The target is the pyridoxamine 5'-phosphate oxidase N-terminal domain-containing protein from Ilumatobacter.

Target sequence: MKLPEAYFDLLDAPVNGLLATVMSSGAPQVSPVWFLRDGDEILVSSVGGRLRERHVSANPSVAFTVVDPRNLMRYIEIRGTMTVTADPTASTRDAVCRKHGFEDGTAFDKPGTPRITLRLTPTFVVEH

Starting nanobody, numbered sequentially rather than by an antibody scheme: QVQLQESGGGLVQAGGSLRLSCAASGHTFIIGVVGWFRQAPGKEREFVGAISWIGGSTSYADSVKDRFTISRDNAKNTVYLEMNNLKPEDTAVYYCAADDPDNYYYEEPDEYLYWGQGTQVTVSS

Computed backbone of the complex, before any changes:
């Protein structure tokens, strides 16, 4: 599914997105994340083996929202499926860090920290 | 990367008080939460309490609620564990741990990315 170009200004800005996942209990959980737009998909970098990765692997149904910080009535909601892929060079971490003004992404991790990429493929989009 | 160093441990009489410090250094802007854990000999590491780094919200294990207080000093990048009305059962090595803002399950030690080396607290009867 294509993402609306009218919202690329927001999706490419160094702002937080709100990522909602389903926990093993069936309950929702939502919190802010740094993210990157890759064409019509959303990427989130995570340390491998964490709870969010395990929840997404068990239930790939997610929702993702970015609110315009200059106009809180404007936001985009993206629903879809999230998949986990290995990121052995930590390329997603480094790209997300650069988006937020941090040139050296290795500052965020201990040496040898495994990184994975969470990739959201949209199935439904709401423009507000 | 973040480094953590605990201090303030020692020997204290039952009913007494002690304040532990956890000094953070390095890239401290990546910290979302600081947790306190303790481990008595022959036992598993257990959650004591946590504080969110920016918002300052605190949570505590039931066994220490109303006796322990976690606070922070943003200027010093330091978190404190103030322990009052100490009991012999509080005897343990106390660890501080830090994790990024993506941690939403504060009680789980395996979620924390950075750990101090620990400080011994001994409560005599």

Every structure and outcome here came from a computer prediction, not a bench measurement.

## Variant 1: position 29

Phe29Asn, in CDR1, weakened predicted binding. The phenylalanine had rested against target Phe102 and Phe108, and with asparagine the nanobody could not be placed reliably. A small polar amide was probably a poor partner for those aromatic rings.

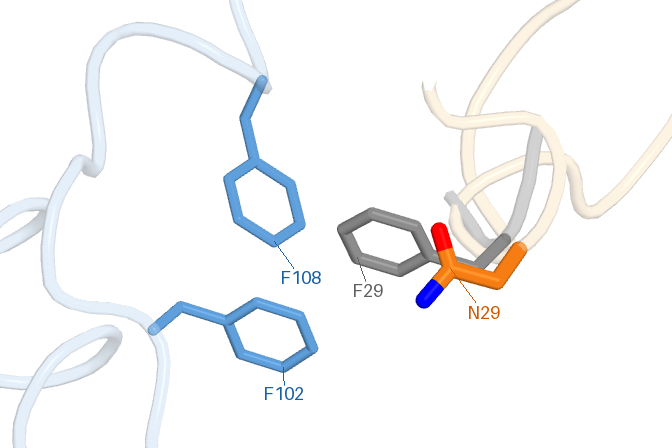
Phe29Asn beside target Phe102 and Phe108, with the old side chain gray, the new one orange and target residues blue. In every panel, a dashed line is a polar contact in that particular model; only those that persist from model to model count as bonds in the text.

## Variant 2: positions 102, 113 and 114

With Asp102Gln + Leu113Gly + Tyr114Phe in CDR3, predicted binding was stronger, and this became the incumbent. Position 102 traded a salt bridge with target Arg52 for packing against Val33 and a hydrogen bond to the Trp34 backbone. Gly113 gave up leucine's contact with target Val47 and a backbone hydrogen bond to Lys110. Phe114 lost tyrosine's hydrogen bond to the target Phe108 backbone but lay along Phe108, Asp109 and Lys110.

Binder Asp100 and Glu111 also lost salt bridges to target Arg50. The new contacts apparently outweighed these losses, though no single substitution could be credited.

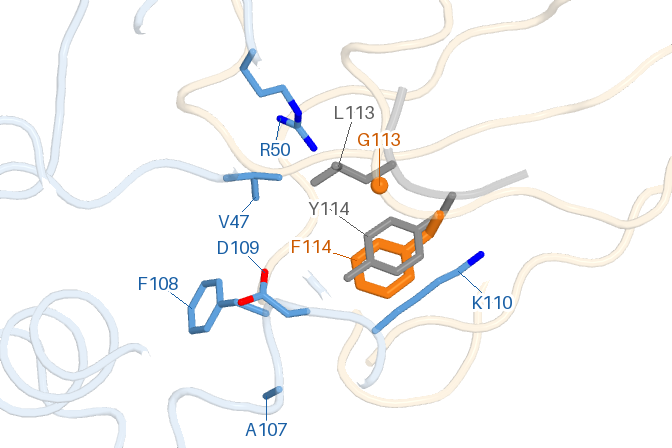
Tyr114Phe and Leu113Gly with target Val47, Arg50 and Ala107 through Lys110.

## Variant 3: position 114

Phe114Leu was expected to hurt badly. Leucine kept target Phe108 but no longer reached Asp109 or Lys110, suggesting that a flat ring covers this stretch better. Binder Gln1 and Gln102 also lost hydrogen bonds to the target backbone at Ala107 and Trp34, respectively.

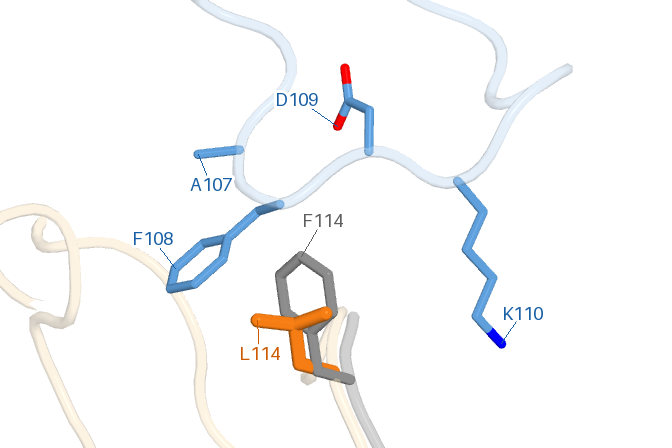
Phe114Leu beside target Ala107 through Lys110.

## Variant 4: position 112

Tyr112Lys made predicted binding much weaker. The tyrosine had only grazed target Arg50, so its contacts did not explain why the variant had no dependable binding geometry. The ring may instead have supported the shape of CDR3.

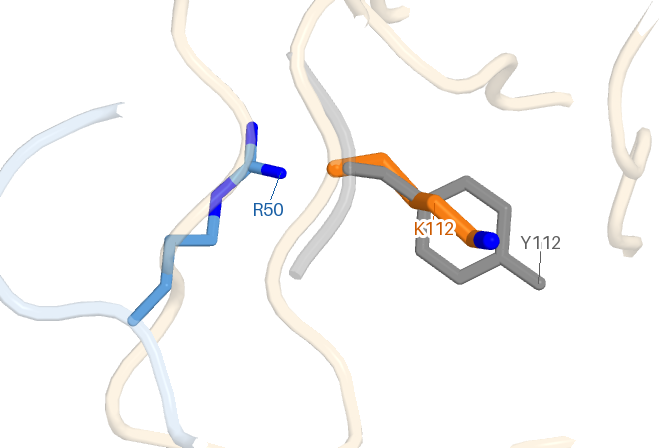
Tyr112Lys near target Arg50, with the variant laid onto the earlier design's pose.

## Variant 5: position 105

Predicted binding fell with Tyr105Asn. Tyrosine had touched target Met23, Leu51 and His55 and hydrogen-bonded to His55. Asparagine, presumably too short to span that surface, kept only Leu51. A new contact between binder Tyr104 and target Leu51 did not make up the difference.

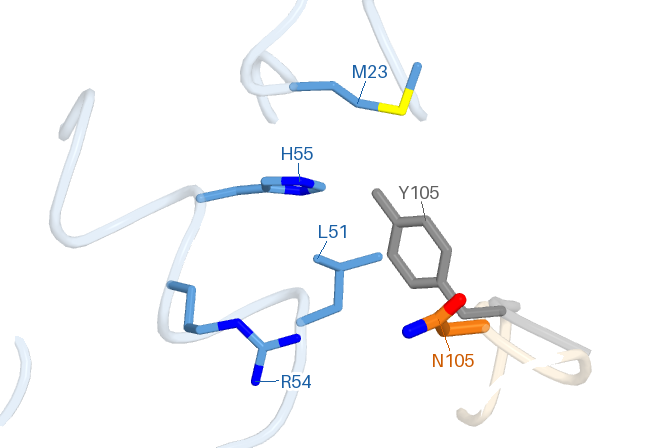
Tyr105Asn among target Met23, Leu51, Arg54 and His55.

## Variant 6: position 101

Pro101Phe made predicted binding much stronger and was carried forward. Proline had made no lasting contact, whereas phenylalanine settled against target Asn16, Pro32, Val33 and Trp34. The ring seemed to cover a largely nonpolar patch, at and around a strand, that proline had left open.

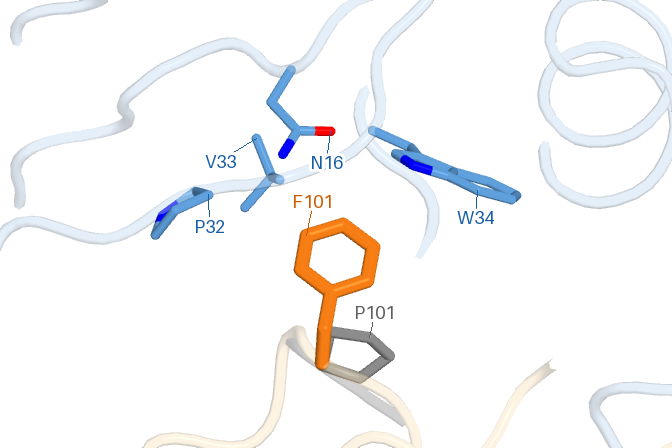
Pro101Phe with target Asn16, Pro32, Val33 and Trp34.

## Variant 7: position 112

Tyr112Trp left predicted binding essentially unchanged, so the incumbent kept tyrosine. Both rings merely brushed target Arg50. Tolerance of tryptophan but not lysine fitted the idea of an aromatic residue supporting the loop.

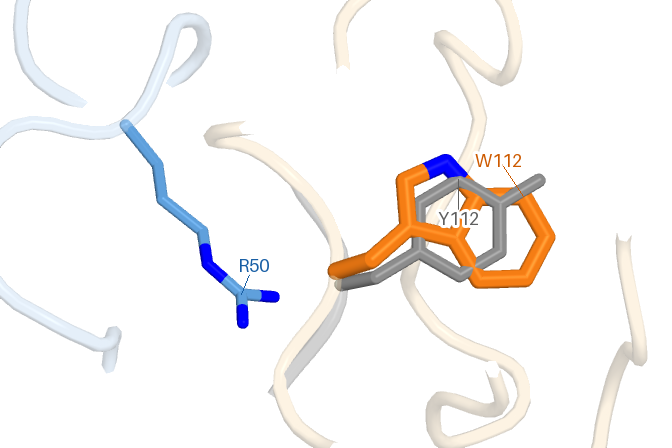
Tyr112Trp near target Arg50.

## Variant 8: positions 104, 113 and 114

Tyr104Lys + Gly113Ser + Phe114Tyr was expected to hurt. Lys104 touched target Gln29 and Ser31 but lacked tyrosine's hydrogen bond to Gln29 and its contact with Arg52. Ser113 gained a hydrogen bond to target Arg50, while Tyr114 recovered one to the target Phe108 backbone and stopped packing against Phe108 and Asp109. Binder Glu108 reached target Leu51, and binder Phe101 left target Asn16. The cost could not be assigned to one substitution.

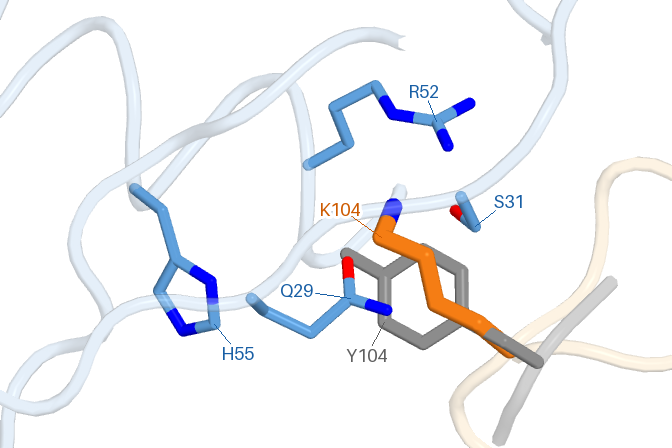
Tyr104Lys among target Gln29, Ser31, Arg52 and His55.

## Variant 9: positions 100, 102 and 105

Asp100His + Gln102Ala + Tyr105Arg sharply weakened predicted binding. His100 met target Phe108, but Ala102 lost glutamine's hold on target Val33 and Trp34, and Arg105 kept target Leu51 without His55. Binder Tyr104 picked up target Thr21, Leu51 and His55, while Phe101 lost target Asn16. Any of the three substitutions might have contributed.

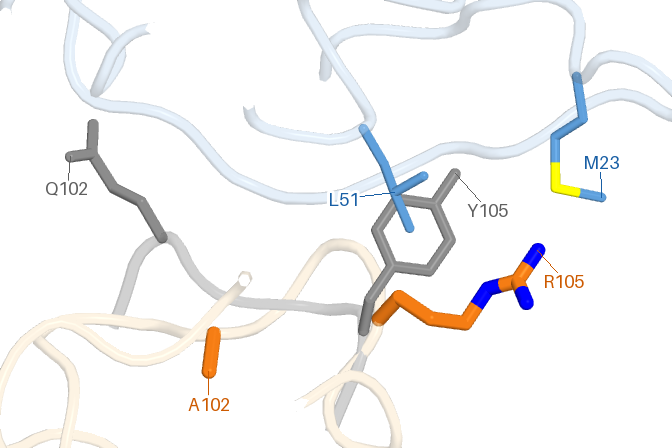
Gln102Ala and Tyr105Arg with target Met23 and Leu51, the old binder laid onto the new pose.

## Variant 10: position 111

With Glu111Gln, predicted binding was weaker. Glutamine preserved the packing and hydrogen bonds with target Arg50 and Leu51. Binder Gln102 and Asp110 even gained interactions with target Arg52 and Arg54, respectively, although Phe101 lost target Asn16. The contacts offered no clear explanation, but a negative charge may suit this arginine-rich region.

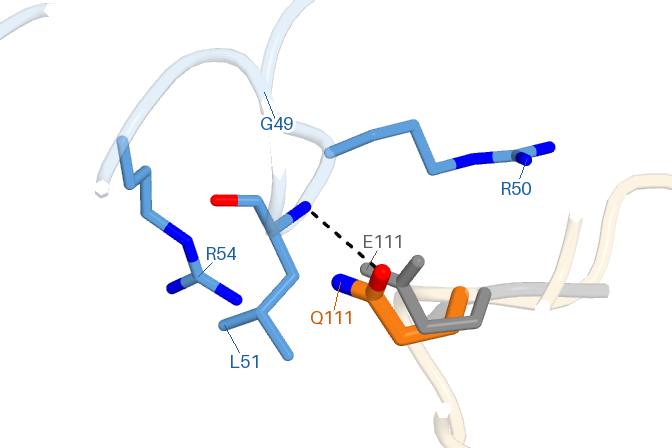
Glu111Gln beside target Gly49, Arg50, Leu51 and Arg54.

## Variant 11: position 101

Phe101Tyr was expected to hurt. Despite adding only a hydroxyl, tyrosine held none of phenylalanine's contacts with target Asn16, Pro32, Val33 and Trp34 steadily. The patch may have offered that hydroxyl neither room nor a hydrogen-bonding partner.

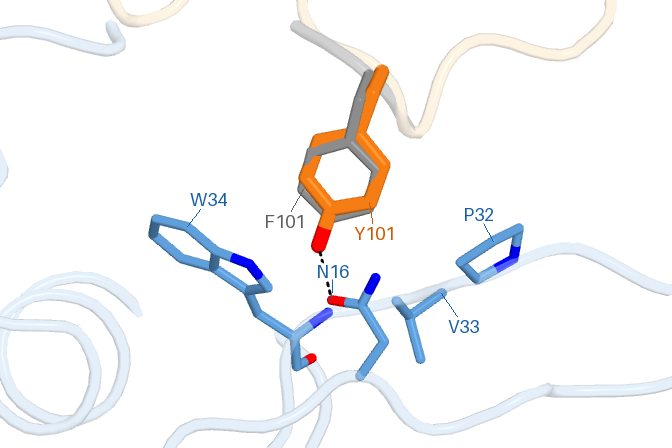
Phe101Tyr with target Asn16, Pro32, Val33 and Trp34.

## Variant 12: position 104

Tyr104Ser strengthened predicted binding and joined the incumbent. Serine gave up the ring's contacts with target Gln29 and Arg52 and hydrogen-bonded to Ser31 instead. Neighbouring binder Tyr105 took over both the packing and the hydrogen bond with target Gln29, so the smaller residue may have made room for it.

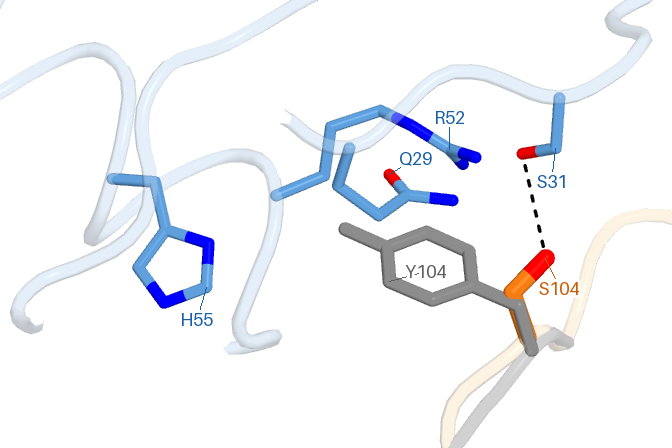
Tyr104Ser among target Gln29, Ser31, Arg52 and His55.

## Variant 13: positions 105, 108 and 110

For Tyr105Pro + Glu108Tyr + Asp110Phe, predicted binding was far weaker. Tyr108 leaned on target Leu51, and Phe110 on target Arg50, Leu51 and Arg54, where the acids had hardly made contact. Pro105, however, kept only target Leu51, losing the hydrogen bonds to Gln29 and His55. Binder Phe101 also left target Asn16 and Val33. The added aromatic packing apparently could not offset the disruption.

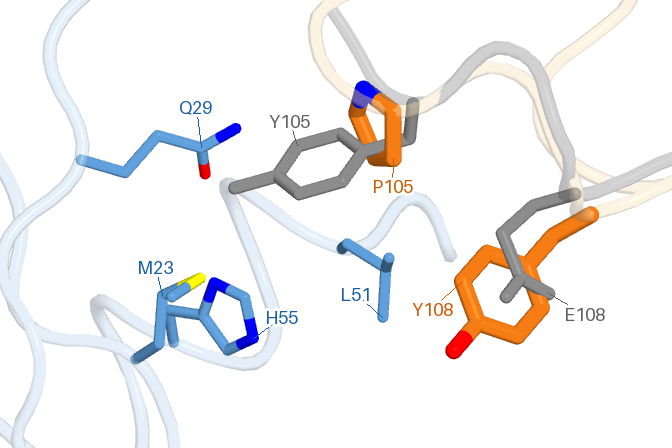
Tyr105Pro and Glu108Tyr with target Met23, Gln29, Leu51 and His55.

## Variant 14: positions 30, 100 and 111

Ile30Leu + Asp100Glu + Glu111Asp was expected to hurt greatly. Leu30 added target Ala107 to the Phe108 contact, Glu100 skimmed target Arg50 instead of Phe108, and Asp111 kept glutamate's interactions. Binder Gln1 lost target Pro111, and Phe101 lost target Asn16. These modest shifts did not readily explain so large a drop.

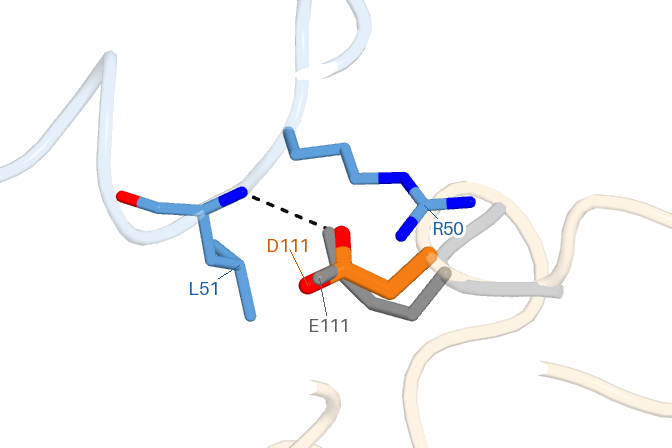
Glu111Asp beside target Arg50 and Leu51.

## Variant 15: position 100

Asp100Val gave much weaker predicted binding. Valine pressed against target Phe108, which aspartate had scarcely reached, but adjacent binder Phe101 lost target Asn16, Pro32 and Val33. The substitution may have shifted the loop away from a more valuable contact.

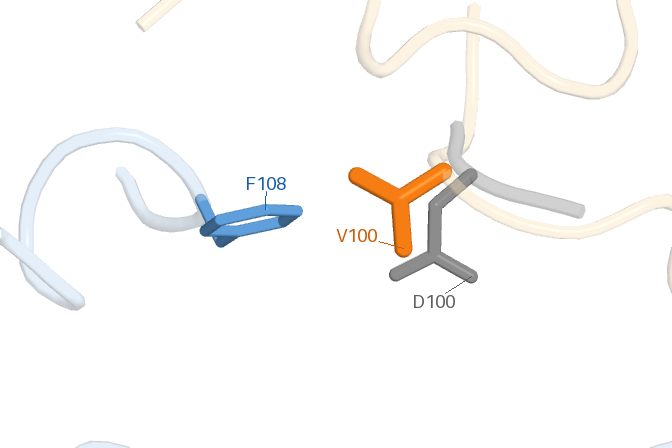
Asp100Val near target Phe108.

## Variant 16: positions 30, 101 and 105

With Ile30Lys + Phe101Leu + Tyr105Arg, predicted binding dropped steeply. No trustworthy arrangement of the complex emerged, so new contacts could not be read. The replaced residues had engaged target Phe108, the Val33 patch and the surface around His55, and disturbing all three was probably too much.

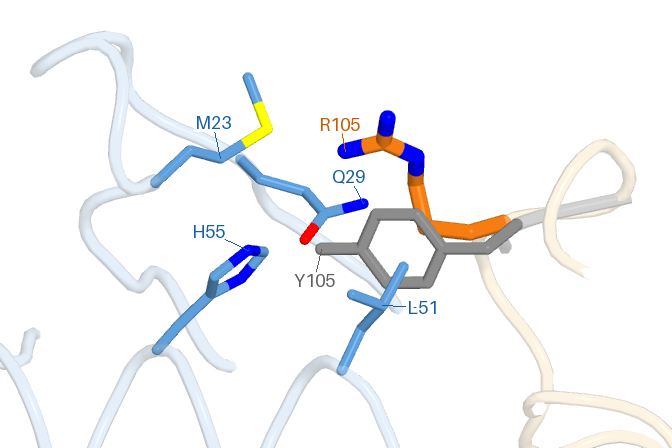
Tyr105Arg with target Met23, Gln29, Leu51 and His55.

## Variant 17: position 100

Asp100Leu was expected to hurt severely. Like valine, leucine gained packing against target Phe108 while binder Phe101 lost target Asn16, Pro32 and Val33. The repetition suggested that aspartate helped position its neighbour despite making little contact itself.

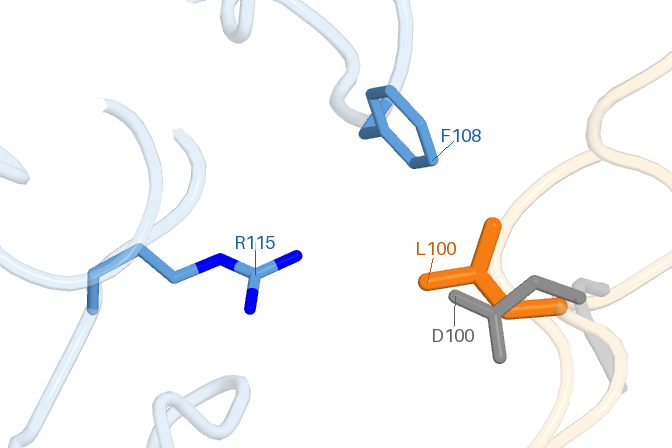
Asp100Leu near target Phe108 and Arg115.

## Variant 18: position 30

Ile30Met made no appreciable difference to predicted binding, and isoleucine stayed. Methionine kept the contact with target Phe108, and binder Phe29 gained contacts with target Ala107 and Phe108. Either hydrophobic side chain seemed adequate here.

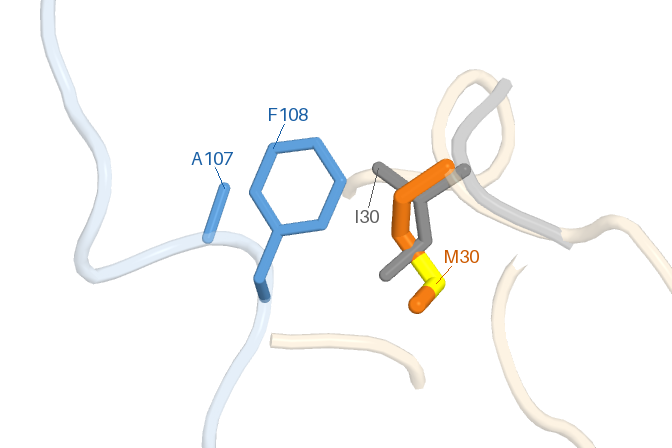
Ile30Met beside target Ala107 and Phe108.

## The final design and what the target favors

The best design was variant 12, carrying Pro101Phe + Asp102Gln + Tyr104Ser + Leu113Gly + Tyr114Phe. Its predicted binding was much stronger than the starting nanobody's, and its interface was modelled with confidence.

Final sequence: QVQLQESGGGLVQAGGSLRLSCAASGHTFIIGVVGWFRQAPGKEREFVGAISWIGGSTSYADSVKDRFTISRDNAKNTVYLEMNNLKPEDTAVYYCAADDFQNSYYEEPDEYGFWGQGTQVTVSS

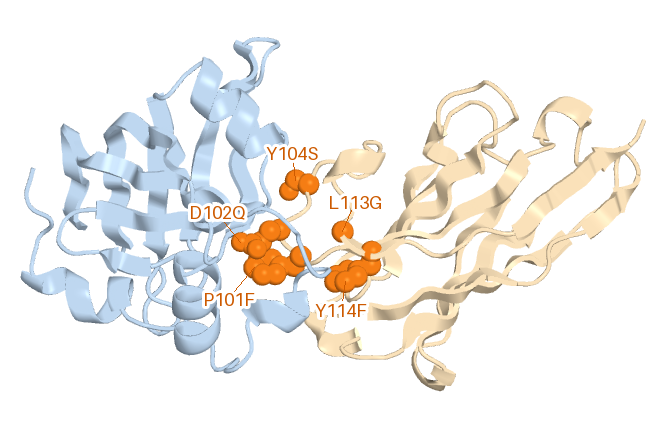
The whole final complex, with the target pale blue, the binder pale orange and side chains that differ from the start as orange spheres.

The predictions favored three aromatic anchors in CDR3: Phe101 on the target's Pro32 to Trp34 patch, Tyr105 across target Gln29, Leu51 and His55, and Phe114 along target Phe108 to Lys110. A small serine suited position 104, opposite target Ser31. Gln102 reached the target Trp34 backbone, though neither it nor Gly113 was tested alone. Acidic binder Asp99 and Glu111 engaged target Arg50, hydrophobic Phe29 and Ile30 covered target Phe102 and Phe108, and binder Gln1 and His27 met target Ala107.

The predictions argued against adding a hydroxyl at binder position 101, removing the rings at 29, 105, 112 or 114, neutralizing Glu111, or making Asp100 hydrophobic. Extra contacts elsewhere did not pay when Phe101 lost part of its patch.